This talk is about a response regulator receiver domain protein from Leptospira interrogans and a small binder designed against it.

Target sequence: MNFTNPSILIVDDEWLIAFNLQLSLQRLGYKIAGTARTADEALEMAERTNPDLILMDIRIEGELDGIQAAEKIQKKLDIPVIFMTAFADEETF

Starting binder sequence: MRYLIISFGGETFKVEISDEDAERLLEIAEKVGDDDPAAAYALAGIIFAFLLRRFRKEGELDREEYREKLRSALERAIEDLEERAEEKKEAEQ

Predicted starting complex, target first:
Amino acid sequence: MNFTNPSILIVDDEWLIAFNLQLSLQRLGYKIAGTARTADEALEMAERTNPDLILMDIRIEGELDGIQAAEKIQKKLDIPVIFMTAFADEETF
Amino acid sequence: MRYLIISFGGETFKVEISDEDAERLLEIAEKVGDDDPAAAYALAGIIFAFLLRRFRKEGELDREEYREKLRSALERAIEDLEERAEEKKEAEQ
Repeated sequence: MNFTNPSILIVDDEWLIAFNLQLSLQRLGYKIAGTARTADEALEMAERTNPDLILMDIRIEGELDGIQAAEKIQKKLDIPVIFMTAFADEETF
Repeated sequence: MRYLIISFGGETFKVEISDEDAERLLEIAEKVGDDDPAAAYALAGIIFAFLLRRFRKEGELDREEYREKLRSALERAIEDLEERAEEKKEAEQ
């Protein structure tokens, strides 16, 4: 049940990347709760839509980056955040 | 070797993804029309995040036992996505 129909919030300030990712995930059966470009938009949308997962780019628009956005969101909501990088190096984390 | 980075429950998880699994995820993404590596990374992250949510609710496991269960579940999830991508490709014919 959870794998067949998870609701996903995408946080990325590159609209074309977010749109293409949304289409690919929808073709595989996932639901997209929405897309956000900043930490504040992501928090507001997460509170409103209560997604099962958040896909978070590390570099996003605004003062807070994706790591800080995840921290801010997770103070209020128990939602996993997946950081979208090209398979991160060990030194980054 | 590649890593997924997921933040959940006040912890950060680094999951190793083999080059073989990464290539399988890239093929899945290409079959649904997205040759961007970000799509493959997102698919891996979605699978792992759901597994983390499930295993966190099942109680505490030794970290080595936890990693072994996650690795096995990741393989099964990739196989499931390969089947979904194949079915989608056939439906377009």

Every structure and every binding outcome described here came from a prediction model's computation; nothing was measured in the laboratory.

### Mutant 1: I46M

The first mutant carried one substitution in the starting design, I46M, in the binder's second helix. Its predicted binding was weaker than that of the parent sequence, so I46 stayed. In the parent, I46 sat in a greasy pocket formed by the target's I8, L25, Y30, L53 and L55. M46 kept all of those neighbors except L55. Elsewhere, the binder's Y3 lost a backbone hydrogen bond with the target's A88, and V32 lost its contact with R27. Methionine is also hydrophobic, so the likely problem was shape: a long, flexible chain probably filled this pocket less well than compact, branched isoleucine.

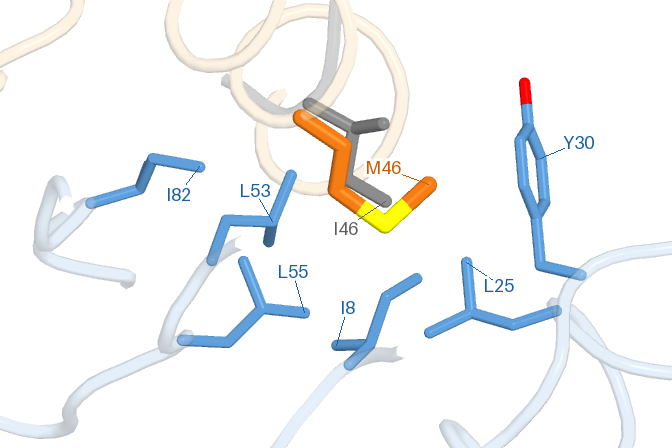
I46M in close-up, with the old side chain in gray, the new one in orange and the target's I8, L25, Y30, L53, L55 and I82 in blue. In every panel, a dashed line is a polar contact in that particular model; the text counts only contacts that most of the models share.

### Mutant 2: A38L

Next came A38L, near the start of the binder's second helix. This mutant scored above the parent sequence, and L38 was carried forward. A38 had made no lasting contact with the target, whereas L38 lay against the target's M84. There were costs elsewhere: Y3 lost its backbone hydrogen bond with A88, I5 its contact with F93, and A42 its contact with L55. The predicted gain came in spite of them, perhaps because the larger hydrophobic side chain covered a greasy target residue that alanine was too short to reach.

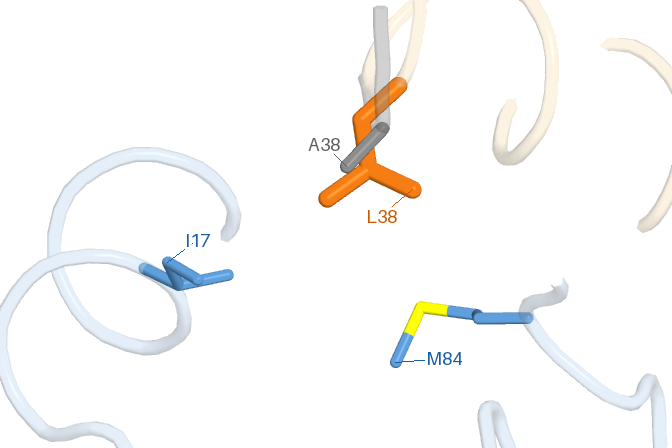
A38L beside the target's I17 and M84.

### Mutant 3: M1S

The substitution here was M1S, at the very first residue of the binder. The predicted effect was positive, and S1 joined the parent sequence. The local contacts hardly explain it, since both M1 and S1 only grazed the target's E91. The one recorded change lay elsewhere, where the binder's L26 came to rest on the target's F93. A polar serine may simply be more at ease than methionine at a loose, exposed chain end, but that is a guess.

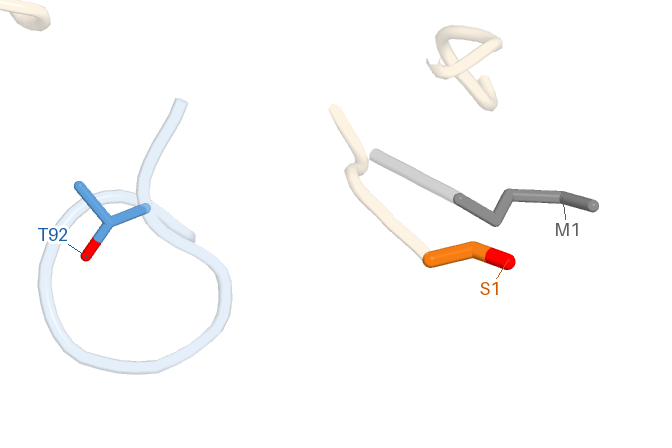
M1S at the start of the binder chain, with the target's T92.

### Mutant 4: L43Y

L43Y changed a residue in the middle of the binder's second helix. It was predicted to be very harmful, and L43 was kept. The leucine had been tucked against the target's L28 and Y30. Y43 held on to L28, left Y30, and touched S24 and L25 instead. Two binder residues, I47 and L51, picked up contacts with the target's F3 and M1, while L26 and Y41 both let go of F93. Tyrosine is bulkier than leucine and brings a polar hydroxyl, which probably sat poorly in such a hydrophobic spot.

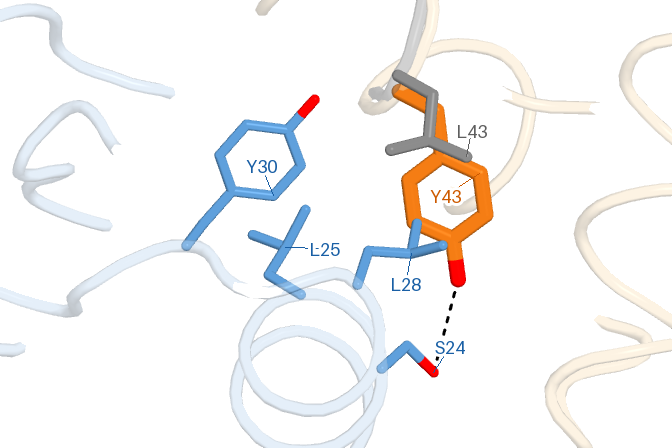
L43Y against the target's S24, L25, L28 and Y30.

### Mutant 5: R2L

This mutant had R2L, in the loop leading into the binder's first strand. It scored about level with the parent sequence, so the substitution was not carried forward. R2 had rested on the target's E91 and F93, and its side chain had hydrogen-bonded to the backbone of T92. L2 made no lasting contact at all. In partial exchange, the binder's I5 reached F93 and K14 formed a salt bridge with E90, though L26 and P37 both lost F93. These gains may have offset the losses, which would make R2's contacts useful but replaceable.

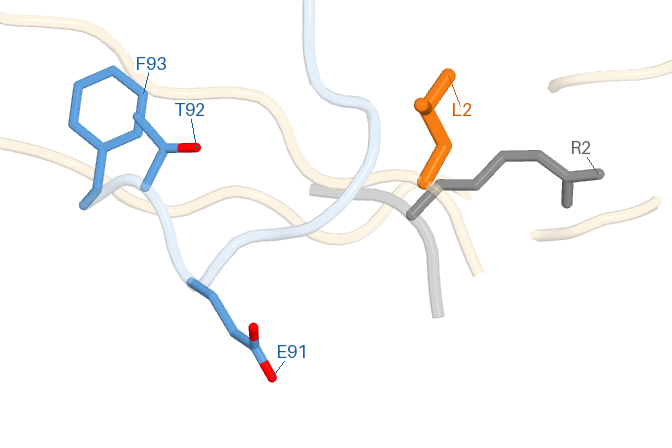
R2L near the target's E91, T92 and F93.

### Mutant 6: I28F

I28F put an aromatic ring in the binder's first helix. Predicted binding was far weaker, and I28 remained. Both side chains leaned on the same target residue, L28, so the direct contact survived. What disappeared was elsewhere: the binder's L26 and P37 parted from F93, and A42 from L21. The larger, flat ring probably fitted less well than isoleucine in the same space and disturbed its surroundings.

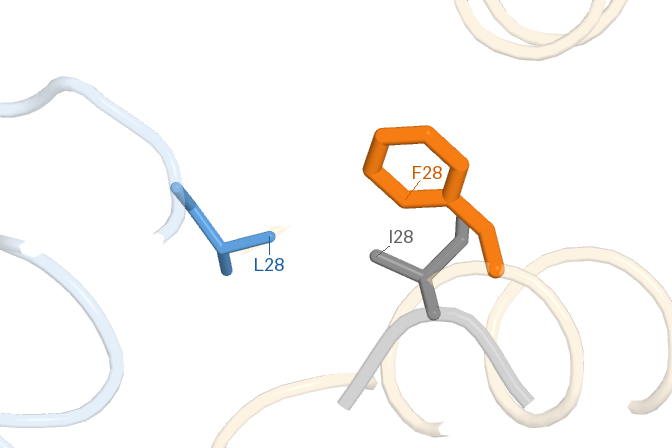
I28F facing the target's L28.

### Mutant 7: R2L, D21E and A49T

Three substitutions went in together: R2L in the opening loop, D21E in the first helix and A49T in the second. The combination scored below the parent sequence and was set aside. L2 again lost the arginine's contacts with E91, F93 and the backbone of T92. Position 21 had no lasting contact with the target before or after. T49 kept the alanine's neighbors, P80 and I82, and added L53. Since R2L alone had been nearly neutral, suspicion shifts toward the other two changes, but this mutant cannot separate them.

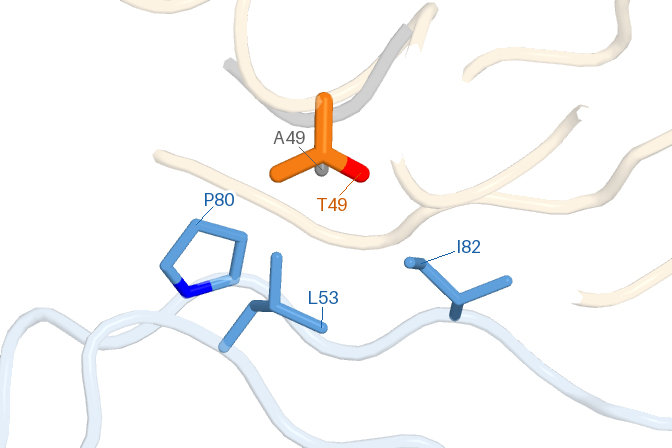
A49T beside the target's L53, P80 and I82.

### Mutant 8: S1R, V32S and A49Y

This mutant combined S1R at the chain start, V32S in the first helix and A49Y in the second. The result was a large predicted loss, and none of the three was kept. R1 made no lasting contact with the target. S32 kept its backbone hydrogen bond to the target's R27 and its touch on L28, but no longer packed against R27's side chain. Y49 gave up I82 and met D52, L53 and P80. Trading a greasy valine for a small polar serine and a tiny alanine for a large ring could each have hurt, but their shares are unknown.

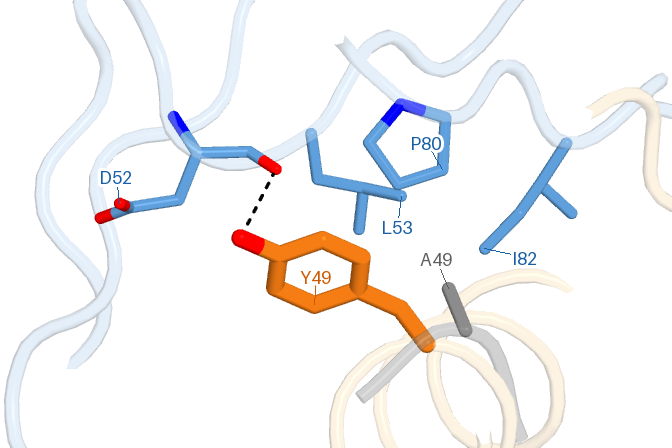
A49Y with the target's D52, L53, P80 and I82.

### Mutant 9: R2Q, L81T and A85Q

Here R2Q in the opening loop was joined by L81T and A85Q, both in the binder's third helix. Predicted binding was much weaker than the parent's, and all three substitutions were dropped. Q2 made none of the arginine's contacts with E91, F93 and T92. L81 had covered the target's Y30, while T81 only brushed F3. Position 85 stayed at the edge of L28 throughout. The loss of hydrophobic cover over Y30 is a plausible contributor, though the three effects cannot be told apart.

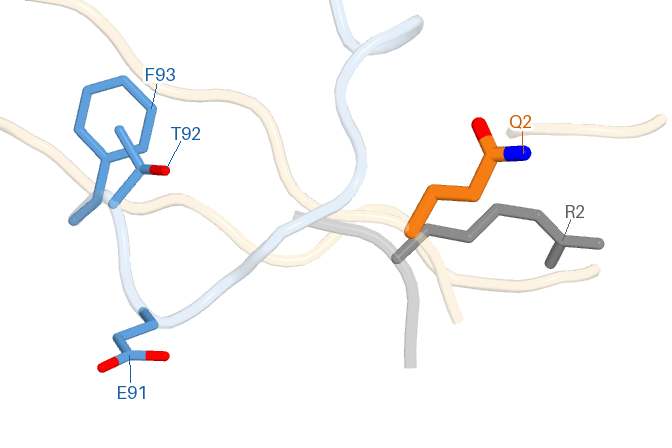
R2Q near the target's E91, T92 and F93.

### Mutant 10: A85L

A85L tested a larger side chain in the binder's third helix. The mutant scored below the parent sequence, and A85 stayed. On paper the local contact improved: A85 had only skimmed the target's L28, while L85 pressed firmly against it. K88 also gained a hydrogen bond to the backbone of R27. Yet the binder's L81 lost Y30, and both L26 and Y41 lost F93. The added bulk probably pushed the helix away from a better overall fit.

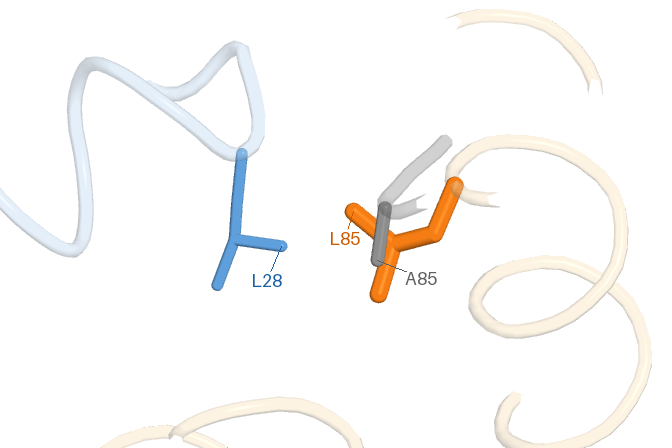
A85L against the target's L28.

### Mutant 11: R84Y

One position earlier in the third helix, the substitution was R84Y. It was predicted to be harmful, and R84 was retained. The arginine had touched the target's T4 and L28, and its side chain had hydrogen-bonded to the backbone of L28. Y84 still lay on L28 but lost both T4 and that hydrogen bond. K88 gained a hydrogen bond to the backbone of R27, evidently not enough to compensate. The likely reason is the loss of the arginine's long, polar reach.

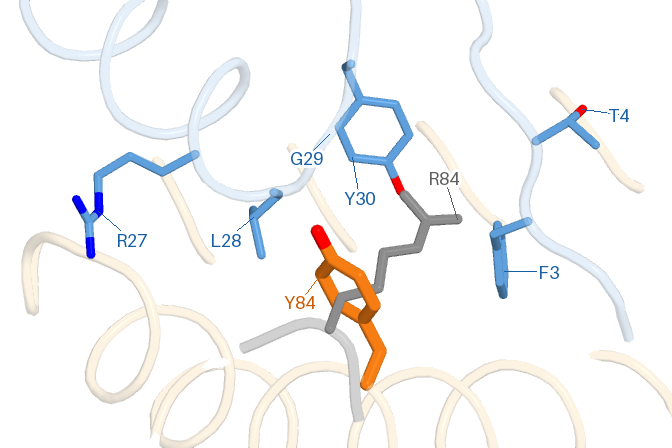
R84Y with the target's F3, T4, R27, L28, G29 and Y30.

### Mutant 12: A49V

A49V was a modest enlargement in the binder's second helix, this time on its own. The predicted effect was negative, and A49 stayed in place. V49 kept the target's P80 and I82 and added L53, so it made more contacts than alanine. Y41 even gained a hydrogen bond to T85, though it lost F93, as did L26 and P37. More contact did not mean a better score; the space beside P80 and I82 seems too tight for extra bulk.

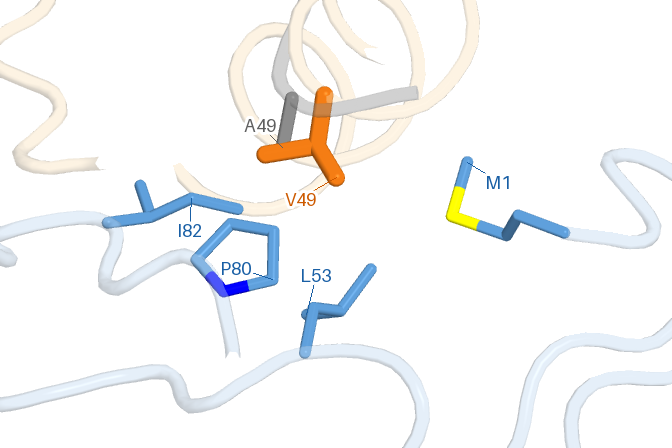
A49V with the target's M1, L53, P80 and I82.

### Mutant 13: L43Q

L43Q returned to the middle of the second helix with a polar side chain. This mutant scored far below the parent sequence, which kept L43. Q43 touched the same two target residues as the leucine, L28 and Y30. Nearby, V32 lost its backbone hydrogen bond to R27, and I28 lost its contact with L28. Glutamine probably paid a price for burying a polar group among greasy neighbors, a problem that tyrosine's hydroxyl may have shared here.

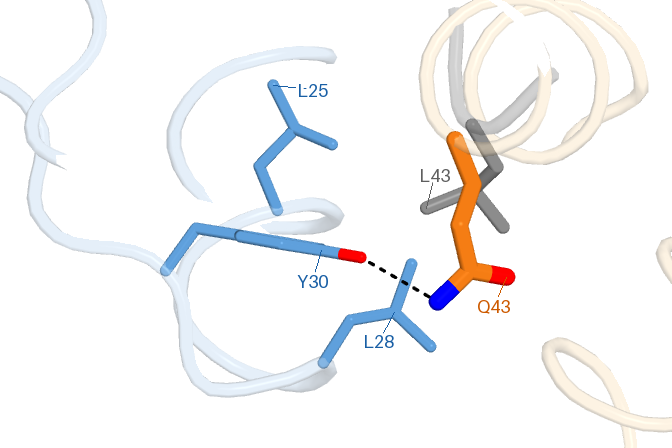
L43Q beside the target's L25, L28 and Y30.

### Mutant 14: S7L, Y41L and R53G

This mutant changed S7L in the first strand, together with Y41L and R53G in the second helix. Its predicted binding was far weaker, and the parent sequence stood. L7 kept the backbone pairing with the target's V81 but lost S7's hydrogen bonds to Q74. L41 lost the tyrosine's side-chain hydrogen bond to the backbone of F83. G53, with no side chain, lost the arginine's hydrogen bonds to the backbone of D52 and D78 and its packing on P80. Lost polar contacts are a reasonable common thread, but no single change can be blamed.

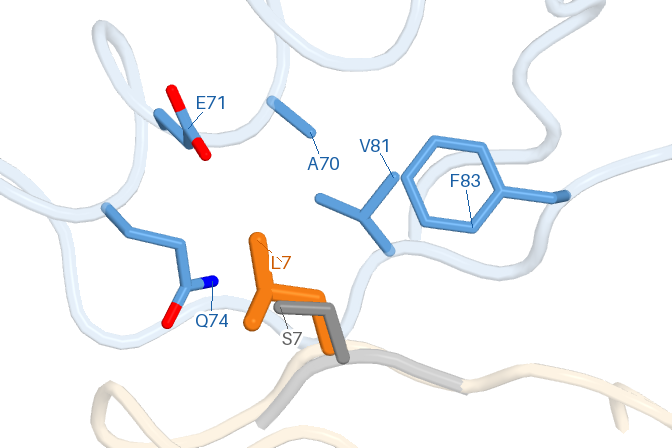
S7L with the target's A70, E71, Q74, V81 and F83.

### Mutant 15: D34V

D34V swapped a charged residue for a hydrophobic one in the loop after the binder's first helix. It scored below the parent sequence, and D34 was kept. The aspartate had both touched and hydrogen-bonded to the target's S24. V34 still touched S24 and added R27, but it could not form the hydrogen bond. That missing polar partner, close to a positively charged arginine, probably explains much of the predicted loss.

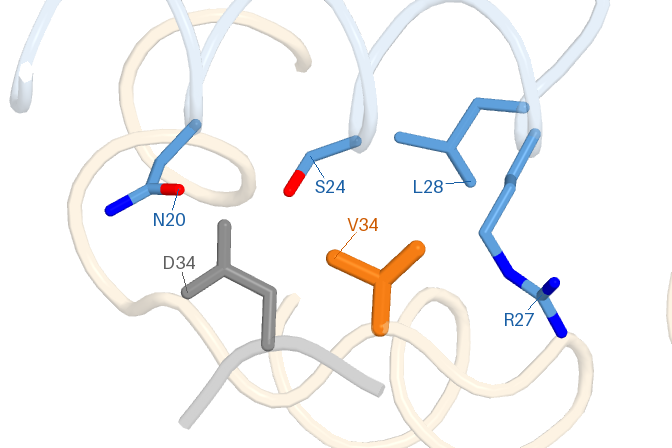
D34V near the target's N20, S24, R27 and L28.

### Mutant 16: V32I, A42V and K88V

Three substitutions arrived together: V32I in the first helix, A42V in the second and K88V in the third. Predicted binding was stronger, and all three entered the parent sequence. I32 kept its backbone hydrogen bond to the target's R27 and its contact with L28, exchanging R27's side chain for S24. V42 spread from L21 alone to L21, L25, L55 and M84. V88 still rested on R27. The wider hydrophobic cover from V42 is an attractive explanation, but the three were never tested apart.

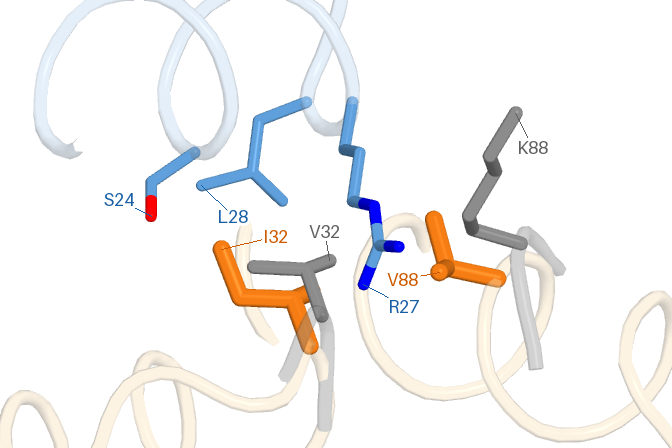
V32I and K88V beside the target's S24, R27 and L28.

### Mutant 17: A49L

The last mutant placed A49L in the binder's second helix. It was predicted to be strongly harmful, so the parent sequence was unchanged. L49 kept P80 and I82 and gained L53, but L38 lost L21, and Y41 lost both its packing on F83 and its hydrogen bond to that residue's backbone. As with valine, the extra bulk probably cost more than the extra contact returned.

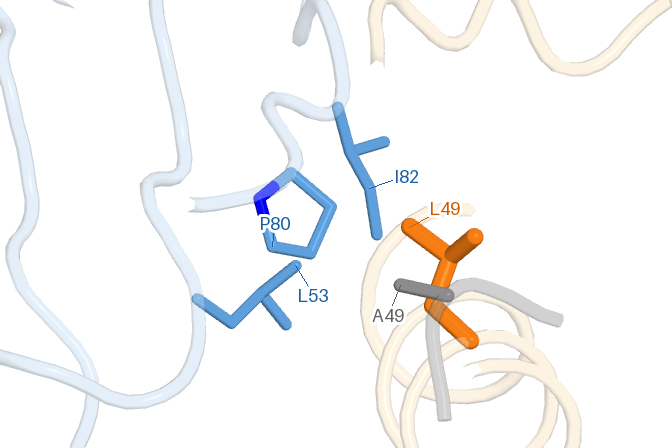
A49L with the target's L53, P80 and I82.

### What this target wants from a binder

The best design overall was the mutant with V32I, A42V and K88V, built on A38L and M1S. It scored far above the starting design.

Final binder sequence: SRYLIISFGGETFKVEISDEDAERLLEIAEKIGDDDPLAAYVLAGIIFAFLLRRFRKEGELDREEYREKLRSALERAIEDLEERAEEVKEAEQ

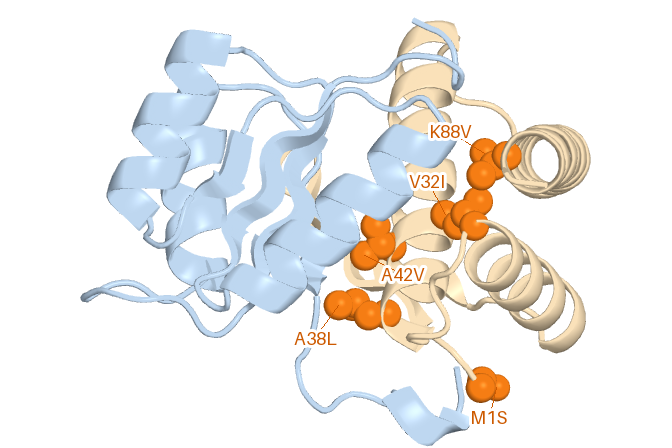
The whole final complex, with the target in pale blue, the binder in pale orange and the side chains that differ from the start as orange spheres.

The predictions favor a hydrophobic ridge along the binder's second helix. Leucine at 38, leucine at 43 and isoleucine at 46 suit the target's greasy surface around L21, L25, L28, Y30 and L53. Valine at 42 belonged to a favorable group, so its own share is uncertain, as are those of I32 and V88. Position 43 tolerated neither tyrosine nor glutamine.

Tight places call for restraint. Position 49 is best left as alanine: valine and leucine each scored worse alone, and threonine and tyrosine appeared only in losing combinations. A85 likewise did better than leucine, and I28 better than phenylalanine.

Around this core, the predictions favor polar side chains with specific partners: D34 for the target's S24, and R84 for the backbone of L28. S7, Y41 and R53 also make hydrogen bonds worth preserving, though they were only replaced together. R2 looks more negotiable, since leucine there cost almost nothing alone. The gain from serine at position 1 remains largely unexplained.

The broader lesson is that adding contacts is not enough. Extra size was predicted to help where a side chain had room to cover exposed greasy surface, and to hurt where the fit was already close.